# Fitting a helical minibinder to an aldolase surface

A surface that mixes greasy side chains, exposed backbone and charges of both signs poses a chemical problem: a binder must cover the nonpolar parts while compensating the polar groups it takes away from water. Here that surface belonged to 2-dehydro-3-deoxyphosphogluconate aldolase/4-hydroxy-2-oxoglutarate aldolase from Bacillota, and the binder had 65 residues.

Target sequence: MSKVKTISKVLELGIVPVVRAESADQAIEFCKGLIDGGINTLEVTFTIPNAIEVFQRIQKELPADTLLGAGTVLDPTTARLAIMNGAKFVVSPSFDKEVAKMCNIYNIPYMPGCVTPAEMLEAYKYGVDIIKLFPGSLTGPSYVKAIHGPYPHFQIMPTGGVSLDNLEEWFKAGVVAVGAGSNLVKGSREEITKKAKEYLAKIAEVRK

Starting binder sequence: DELADAEARYMERAGEWLAVNAALFKSSGEDKHRIGVELEETAEELEDEAEDVRRARRRAARRRQ

Structure prediction before any mutation:
Amino acid sequence: MSKVKTISKVLELGIVPVVRAESADQAIEFCKGLIDGGINTLEVTFTIPNAIEVFQRIQKELPADTLLGAGTVLDPTTARLAIMNGAKFVVSPSFDKEVAKMCNIYNIPYMPGCVTPAEMLEAYKYGVDIIKLFPGSLTGPSYVKAIHGPYPHFQIMPTGGVSLDNLEEWFKAGVVAVGAGSNLVKGSREEITKKAKEYLAKIAEVRK
Amino acid sequence: DELADAEARYMERAGEWLAVNAALFKSSGEDKHRIGVELEETAEELEDEAEDVRRARRRAARRRQ
């Protein structure tokens, strides 16, 4: 899948769930629940024990159209490992220029965590397309409007504290997508499927 | 009061997140992953406190009516 197709899919779906888990088996169950609910763009974090095993199992066990991304990528070696194991996008909690360069070598979208406009400007110099506003709980949705004053072209995806209760406020503030962690990716496979459907329905409603 | 207590906890967690973020900036090699994980864990704690502030603000606003 090309870089352009990957970014387009994230923008079209409007949500990237963040899969953290205590084991590879739990991670795969979480991914299956999300896919059953209609969300097939997945950020799988390097916090999971044996995260590379999870990446390999996703490629074998989940539908071929699953868009796999790697989260908690904090150095270029980890970025390269994720890319070698099927990651089509890379996410980090903070911007790292060496991660950006590695992703650029392999034409992989990098969505770095940033808080300040200075960090976002630096990230844009390295060709990023989507900024992860992280943590969203530190800034709230009104901060997005402040960023878009001087930089109306910044594409912002908040992560941290995103919930069904505040999705509308985030999208009205001008975000292009949201990252959703434990408010979505927690519990049984069936509970996750139900929540995934609710998030997609709400996003479709608020983006009309 | 409830709102002031929630705001104090939120500010404490925000400060902790900022401190961990500063530590990540200074880190190298094998420490980066551990500190990055801590950054994400601290962000989850901040999520919880931000939600508490929102709930307390709603209750305080209702009492002004």

All structures and binding effects were model predictions, and experiments might show otherwise. Each candidate was built on the running best and compared with it.

## Candidate 1

The p.Trp17Phe variant was dropped, as it was predicted to bind the target worse. On the binder's first helix, Trp17 had rested against target Val115, Phe134, Pro135 and Leu138. The variant could not be placed reliably, but a smaller ring plausibly covered less of this hydrophobic patch.

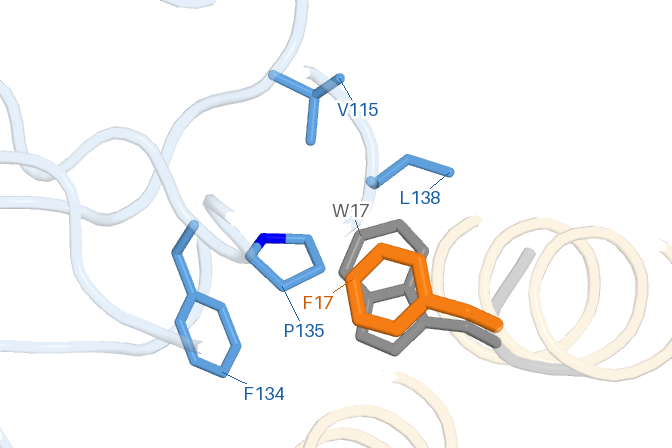
The p.Trp17Phe mutation, with the old side chain gray, the new one orange, and target Val115, Phe134, Pro135 and Leu138 blue. Each close-up shows one of several predicted models, with close polar atoms joined by dashes; only those that persist from model to model count as bonds in the text.

## Candidate 2

For p.Ala14Tyr with p.Arg54Val, the result was a large loss in predicted binding. Binder Ala14, on the first helix, had grazed target Leu138, while Arg54, on the second, had no consistent partner. No dependable pose emerged. Crowding by tyrosine was one possibility, but neither mutation was tested alone.

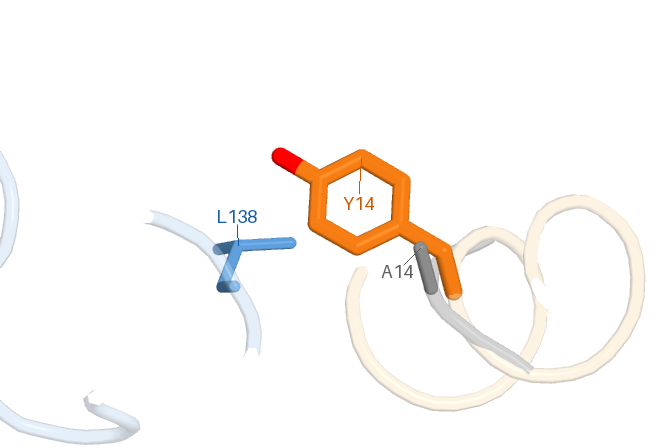
The p.Ala14Tyr mutation near target Leu138, with the variant laid onto the earlier design's pose.

## Candidate 3

Together, p.Ala14Gly and p.Glu40Met compromised predicted affinity. On the binder's second helix, Glu40 had hydrogen-bonded to target Thr72. Methionine kept the packing against target Pro93 and Phe134 but lost that bond. Glycine still brushed target Leu138, though its flexibility may have weakened the helix. Either mutation could have been responsible.

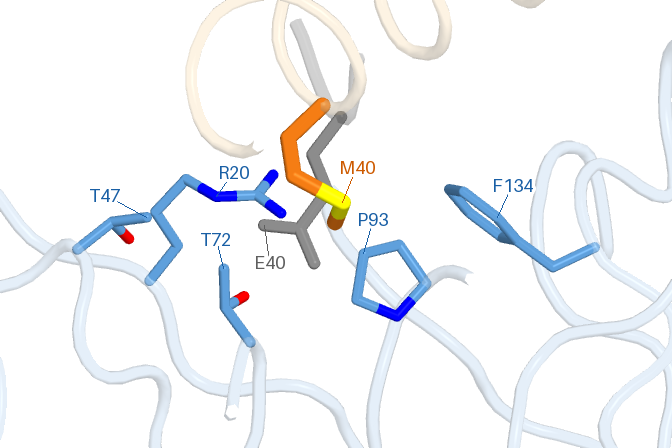
The p.Glu40Met mutation among target Arg20, Thr47, Thr72, Pro93 and Phe134.

## Candidate 4

With p.Leu24Lys and p.Glu44Asp, the binder's modelled hold became much looser. Its first-helix Leu24 had lightly touched target Leu74 and Ser94, and its second-helix Glu44 had formed a salt bridge with target Arg20. The pair added a charge and shortened an acid, but without a trustworthy pose the cause remained open.

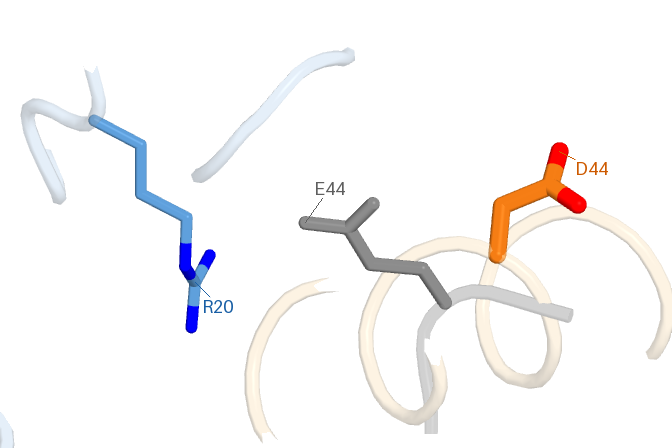
The p.Glu44Asp mutation beside target Arg20.

## Candidate 5

As for p.Glu47Gln, it was predicted to bind more tightly and became the running best. On the binder's second helix, glutamine kept the hydrogen bond to the backbone of target Gly161, gave up packing on Gly160 and added a hydrogen bond to Ser182. Binder Glu44 also gained a bond to that serine, and binder Glu40 settled against target Arg20. An amide can donate hydrogen bonds as well as accept them, which may have suited these loops.

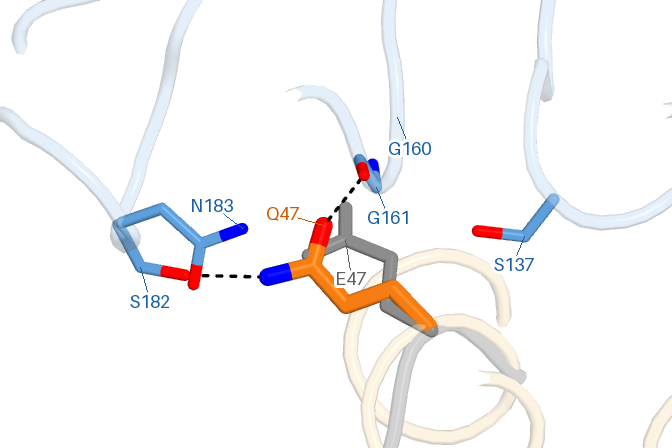
The p.Glu47Gln mutation with target Ser137, Gly160, Gly161, Ser182 and Asn183.

## Candidate 6

The variant carrying p.His33Phe and p.Ala50Tyr was a keeper, with better predicted binding, and both second-helix mutations went forward. Binder Phe33 lay against target Phe46, as histidine had. Where Ala50 had scarcely reached target Ser137, tyrosine covered both Ser137 and Gly161, and binder Arg58 gained a salt bridge to target Asp165. Broader coverage probably helped, although the credit could not be divided.

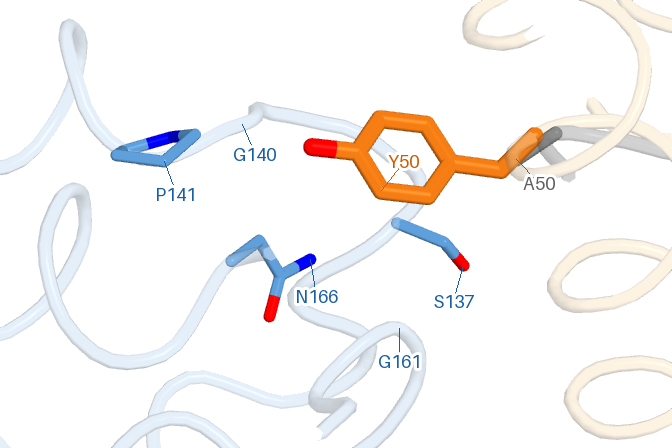
The p.Ala50Tyr mutation with target Ser137, Gly140, Pro141, Gly161 and Asn166.

## Candidate 7

Examining p.Glu40Gln with p.Arg54Tyr revealed a large loss in computed binding. In the running best, binder Glu40 now formed a salt bridge with target Arg20, and binder Arg54 with target Asp165 and Glu169. These vanished, as did the bridge from binder Arg58. Glutamine still bonded to target Thr72, and tyrosine to the backbone of target Asp165, but neutral contacts apparently could not replace the charge pairs.

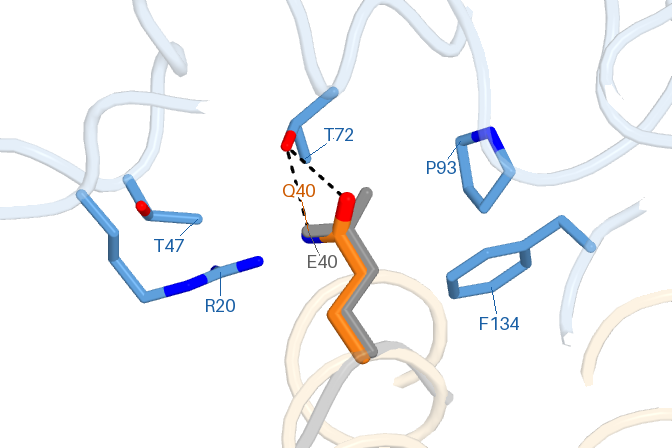
The p.Glu40Gln mutation among target Arg20, Thr47, Thr72, Pro93 and Phe134.

## Candidate 8

The p.Ala14Phe and p.Glu44Ser mutations severely compromised predicted affinity. Binder Ala14 had skimmed target Leu138, and binder Glu44 had hydrogen-bonded to target Ser182. The new complex was too uncertain to interpret. This second setback with a ring at position 14 suggested limited room there, without isolating the cause.

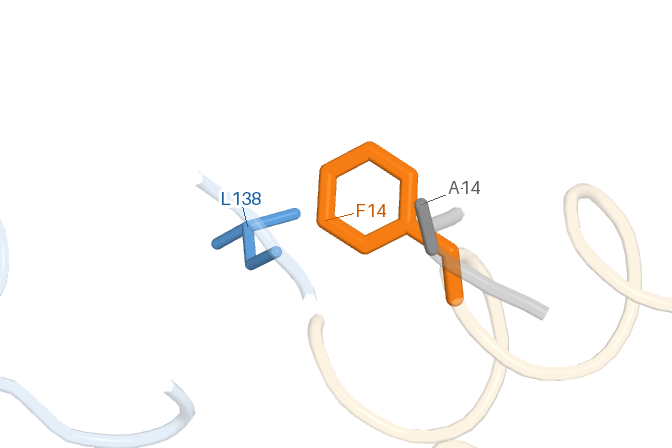
The p.Ala14Phe mutation near target Leu138.

## Candidate 9

The change was p.Phe25Lys plus p.Glu51Asn, and the modelled hold tightened, so both were carried forward. On the binder's first helix, Phe25 had lacked a regular partner, whereas lysine formed a salt bridge with target Glu119. On the second, Asn51 only brushed target Asn183, to which glutamate had hydrogen-bonded. Binder Glu44 also regained its bridge to target Arg20. Better charge matching was a reasonable explanation for the pair.

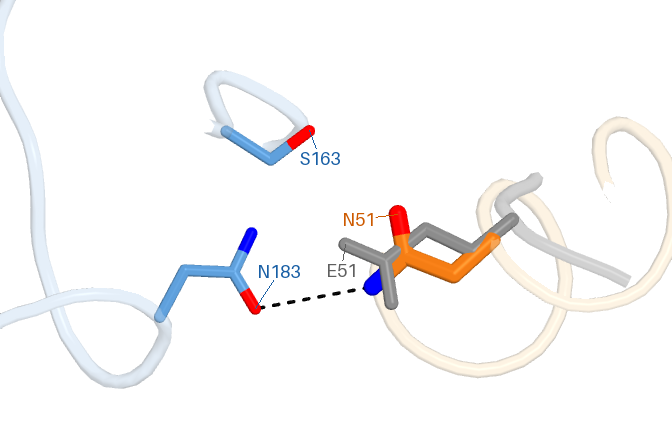
The p.Glu51Asn mutation beside target Ser163 and Asn183.

## Candidate 10

With p.Leu39Phe, the binder was predicted to bind far more loosely. Its second-helix Leu39 had made only glancing contact with target Pro93. Phenylalanine pressed against both Pro93 and Phe134 of the target, but binder Trp17 lost its own contact with Phe134. The new ring may have displaced a more valuable interaction, a reason to inspect the neighbours whenever a side chain grows.

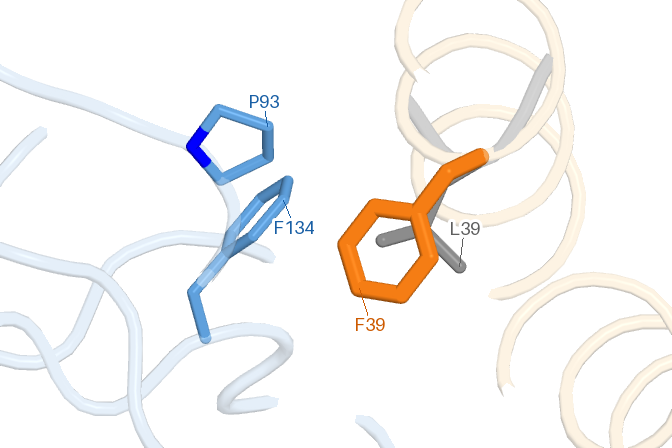
The p.Leu39Phe mutation beside target Pro93 and Phe134.

## Candidate 11

The variant with p.Glu44Gln and p.Leu46Tyr was dropped for far worse predicted binding. Binder Gln44 lost the salt bridge to target Arg20 and the hydrogen bond to Ser182, and binder Arg58 lost its bridge too. On the second helix, Tyr46 lay against target Ser137 and Leu138, as leucine had. The cost could have come from lost polar contacts, added bulk or both.

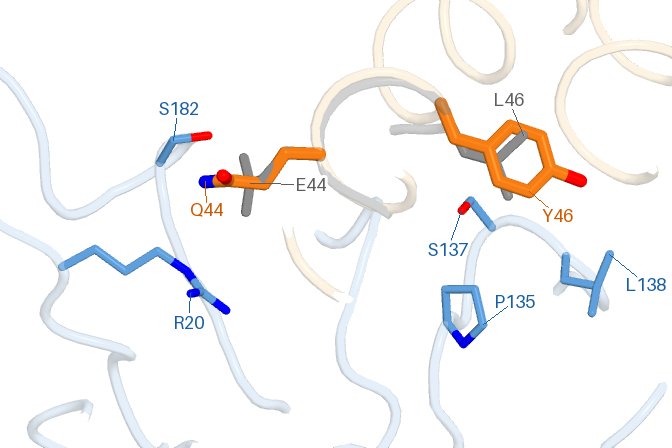
The p.Leu46Tyr and p.Glu44Gln mutations with target Arg20, Pro135, Ser137, Leu138 and Ser182.

## Candidate 12

For p.Glu44Arg, predicted binding was about level with the running best, which stayed unchanged. Arginine gave up the bonds to target Arg20 and Ser182 and packed against Arg20 despite their like charges. The contacts did not explain this tolerance. It did caution against blaming earlier losses simply on a missing Glu44 salt bridge.

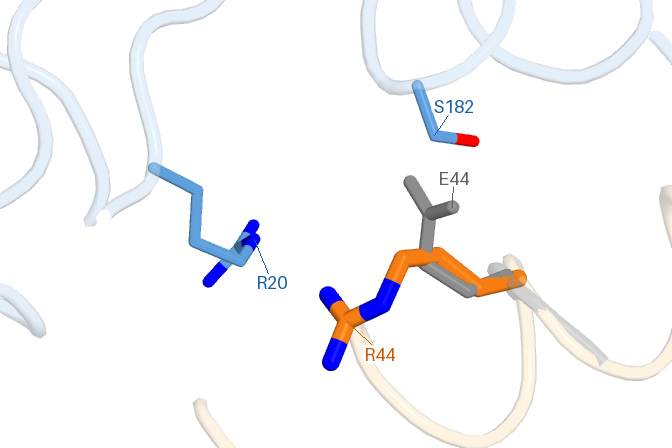
The p.Glu44Arg mutation beside target Arg20 and Ser182.

## Candidate 13

Combining p.Trp17His with p.Glu40Leu lowered predicted affinity. Of the target's hydrophobic patch, binder His17 reached only Pro135. Binder Leu40 touched target Thr72 and Phe134 but could neither hydrogen-bond to Thr72 nor pair with Arg20. Both nonpolar coverage and polar pairing were reduced, and either might have mattered.

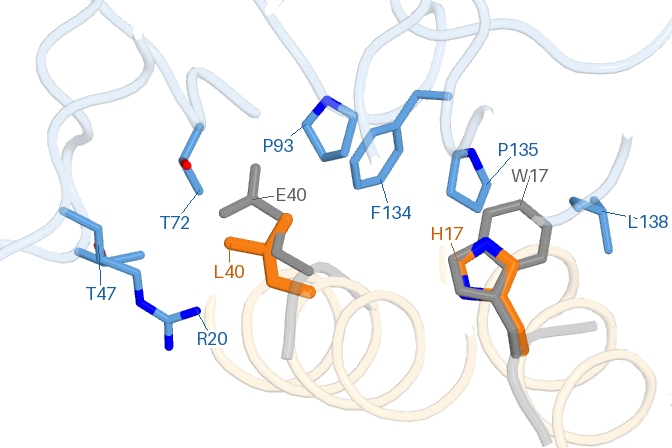
The p.Glu40Leu and p.Trp17His mutations with target Arg20, Thr47, Thr72, Pro93, Phe134, Pro135 and Leu138.

## Candidate 14

After p.Glu40Asp and p.Tyr50Lys, the computed hold was much looser. Binder Asp40 kept the bond to target Thr72 but lost its packing and the Arg20 salt bridge, suggesting that reach mattered as well as charge. Binder Lys50 bonded to the backbone of target Ser137 but left Gly161, and binder Arg54 lost its bridge to target Asp165, so several causes were possible.

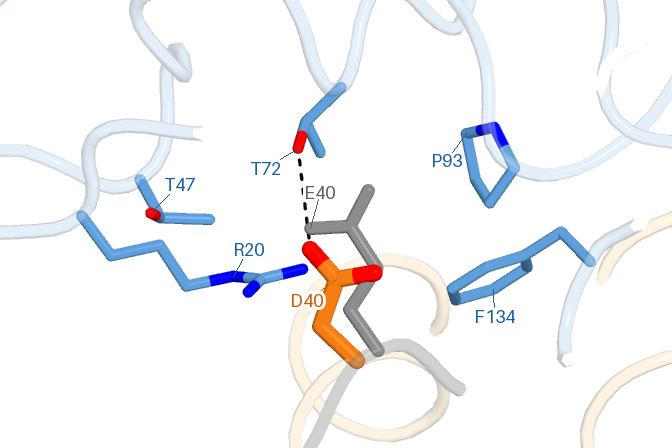
The p.Glu40Asp mutation among target Arg20, Thr47, Thr72, Pro93 and Phe134.

## Candidate 15

As for p.Tyr10Phe with p.Gln47Glu, the variant was predicted to bind much like the running best and was not adopted. On the binder's first helix, Phe10 still touched target Ser137 but lost the hydroxyl's bonds to the backbone of Ser137 and Leu138. Binder Glu47 kept its bond to target Gly161 and exchanged Ser182 for Asn183. Glutamine's earlier advantage may have depended on context, or the two mutations may have offset each other.

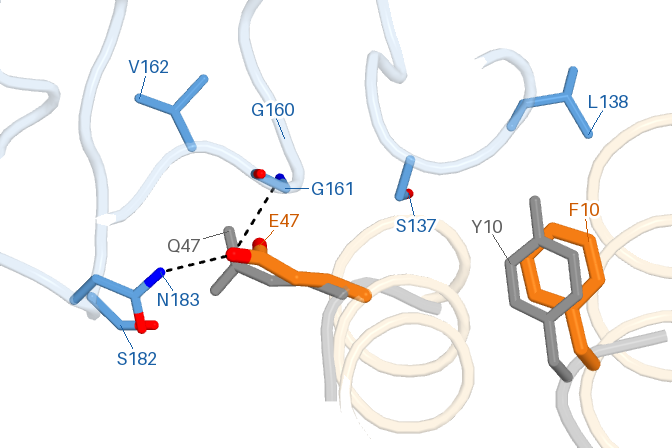
The p.Gln47Glu and p.Tyr10Phe mutations with target Ser137, Leu138, Gly160, Gly161, Val162, Ser182 and Asn183.

## Candidate 16

The p.Leu39Glu variant was dropped, with far worse predicted binding. Glutamate only grazed target Pro93 and Phe134, and binder Val37 lost contact with target Thr47. Unlike leucine, a carboxylate probably paid to shed water beside these nonpolar residues, with no salt bridge in return.

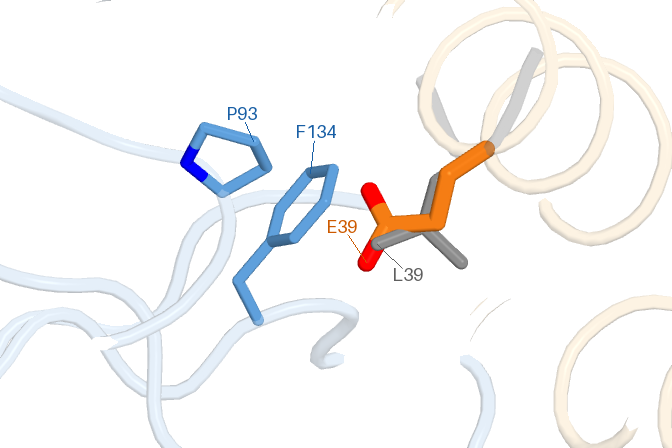
The p.Leu39Glu mutation beside target Pro93 and Phe134.

## Candidate 17

For p.Tyr50Phe, the result was near parity in predicted binding, and tyrosine stayed. Phenylalanine preserved the packing against target Ser137 and Gly161 and also reached Gly140. The ring therefore seemed to matter more than its hydroxyl.

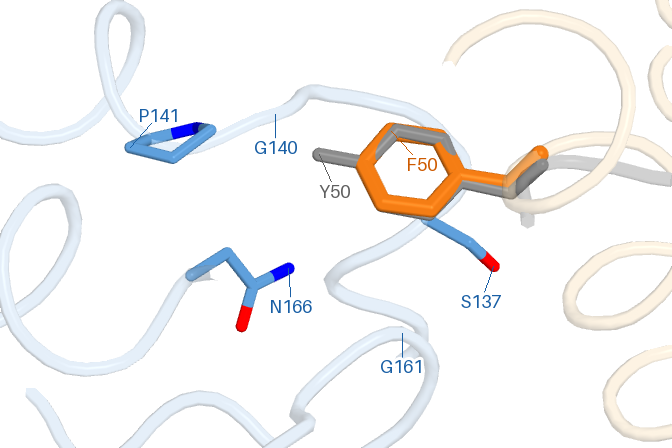
The p.Tyr50Phe mutation with target Ser137, Gly140, Pro141, Gly161 and Asn166.

## The resulting design and its lessons

Candidate 9 was the overall best, with far better predicted binding than the start. It carried p.Phe25Lys, p.His33Phe, p.Glu47Gln, p.Ala50Tyr and p.Glu51Asn.

Final binder sequence: DELADAEARYMERAGEWLAVNAALKKSSGEDKFRIGVELEETAEELQDEYNDVRRARRRAARRRQ

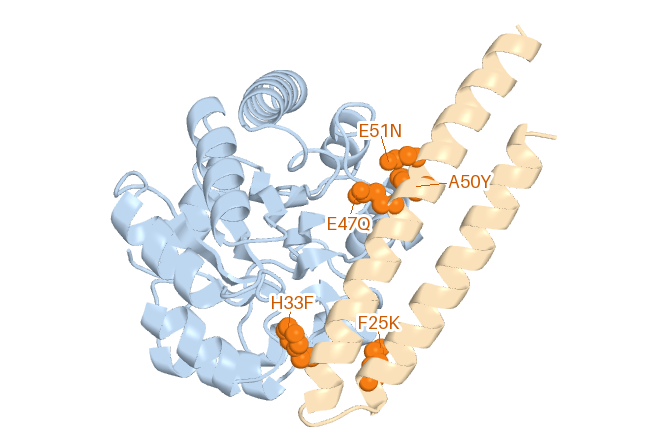
The final complex, with the target pale blue, the binder pale orange and side chains that differ from the start as orange spheres.

The predictions favored a closely fitted nonpolar centre: tryptophan at binder position 17 over target Val115, Phe134, Pro135 and Leu138, with leucine at binder position 39. Binder Ala43 and Leu46 shared the patch, and Phe33 and Val37 covered target Phe46 and Thr47. At binder position 50, either tyrosine or phenylalanine suited target Ser137 and Gly161.

Around that centre, they favored matched polar groups. Glutamate at binder position 40 reached target Arg20 and Thr72, and every replacement fared worse, though always alongside another mutation. Glutamine at 47 helped when introduced. Binder Lys25, which arrived with neutral Asn51, paired with target Glu119, while binder Arg54 and Arg58 met the target's acidic patch at Asp165 and Glu169.

The predictions argued most directly against shrinking binder Trp17 or placing a ring or an acid at 39. Paired mutations also cast doubt on rings at 14 and 46, and on losing arginine at 54. Position 44 remained ambiguous, since it tolerated a charge reversal even though every pair that altered it fared far worse.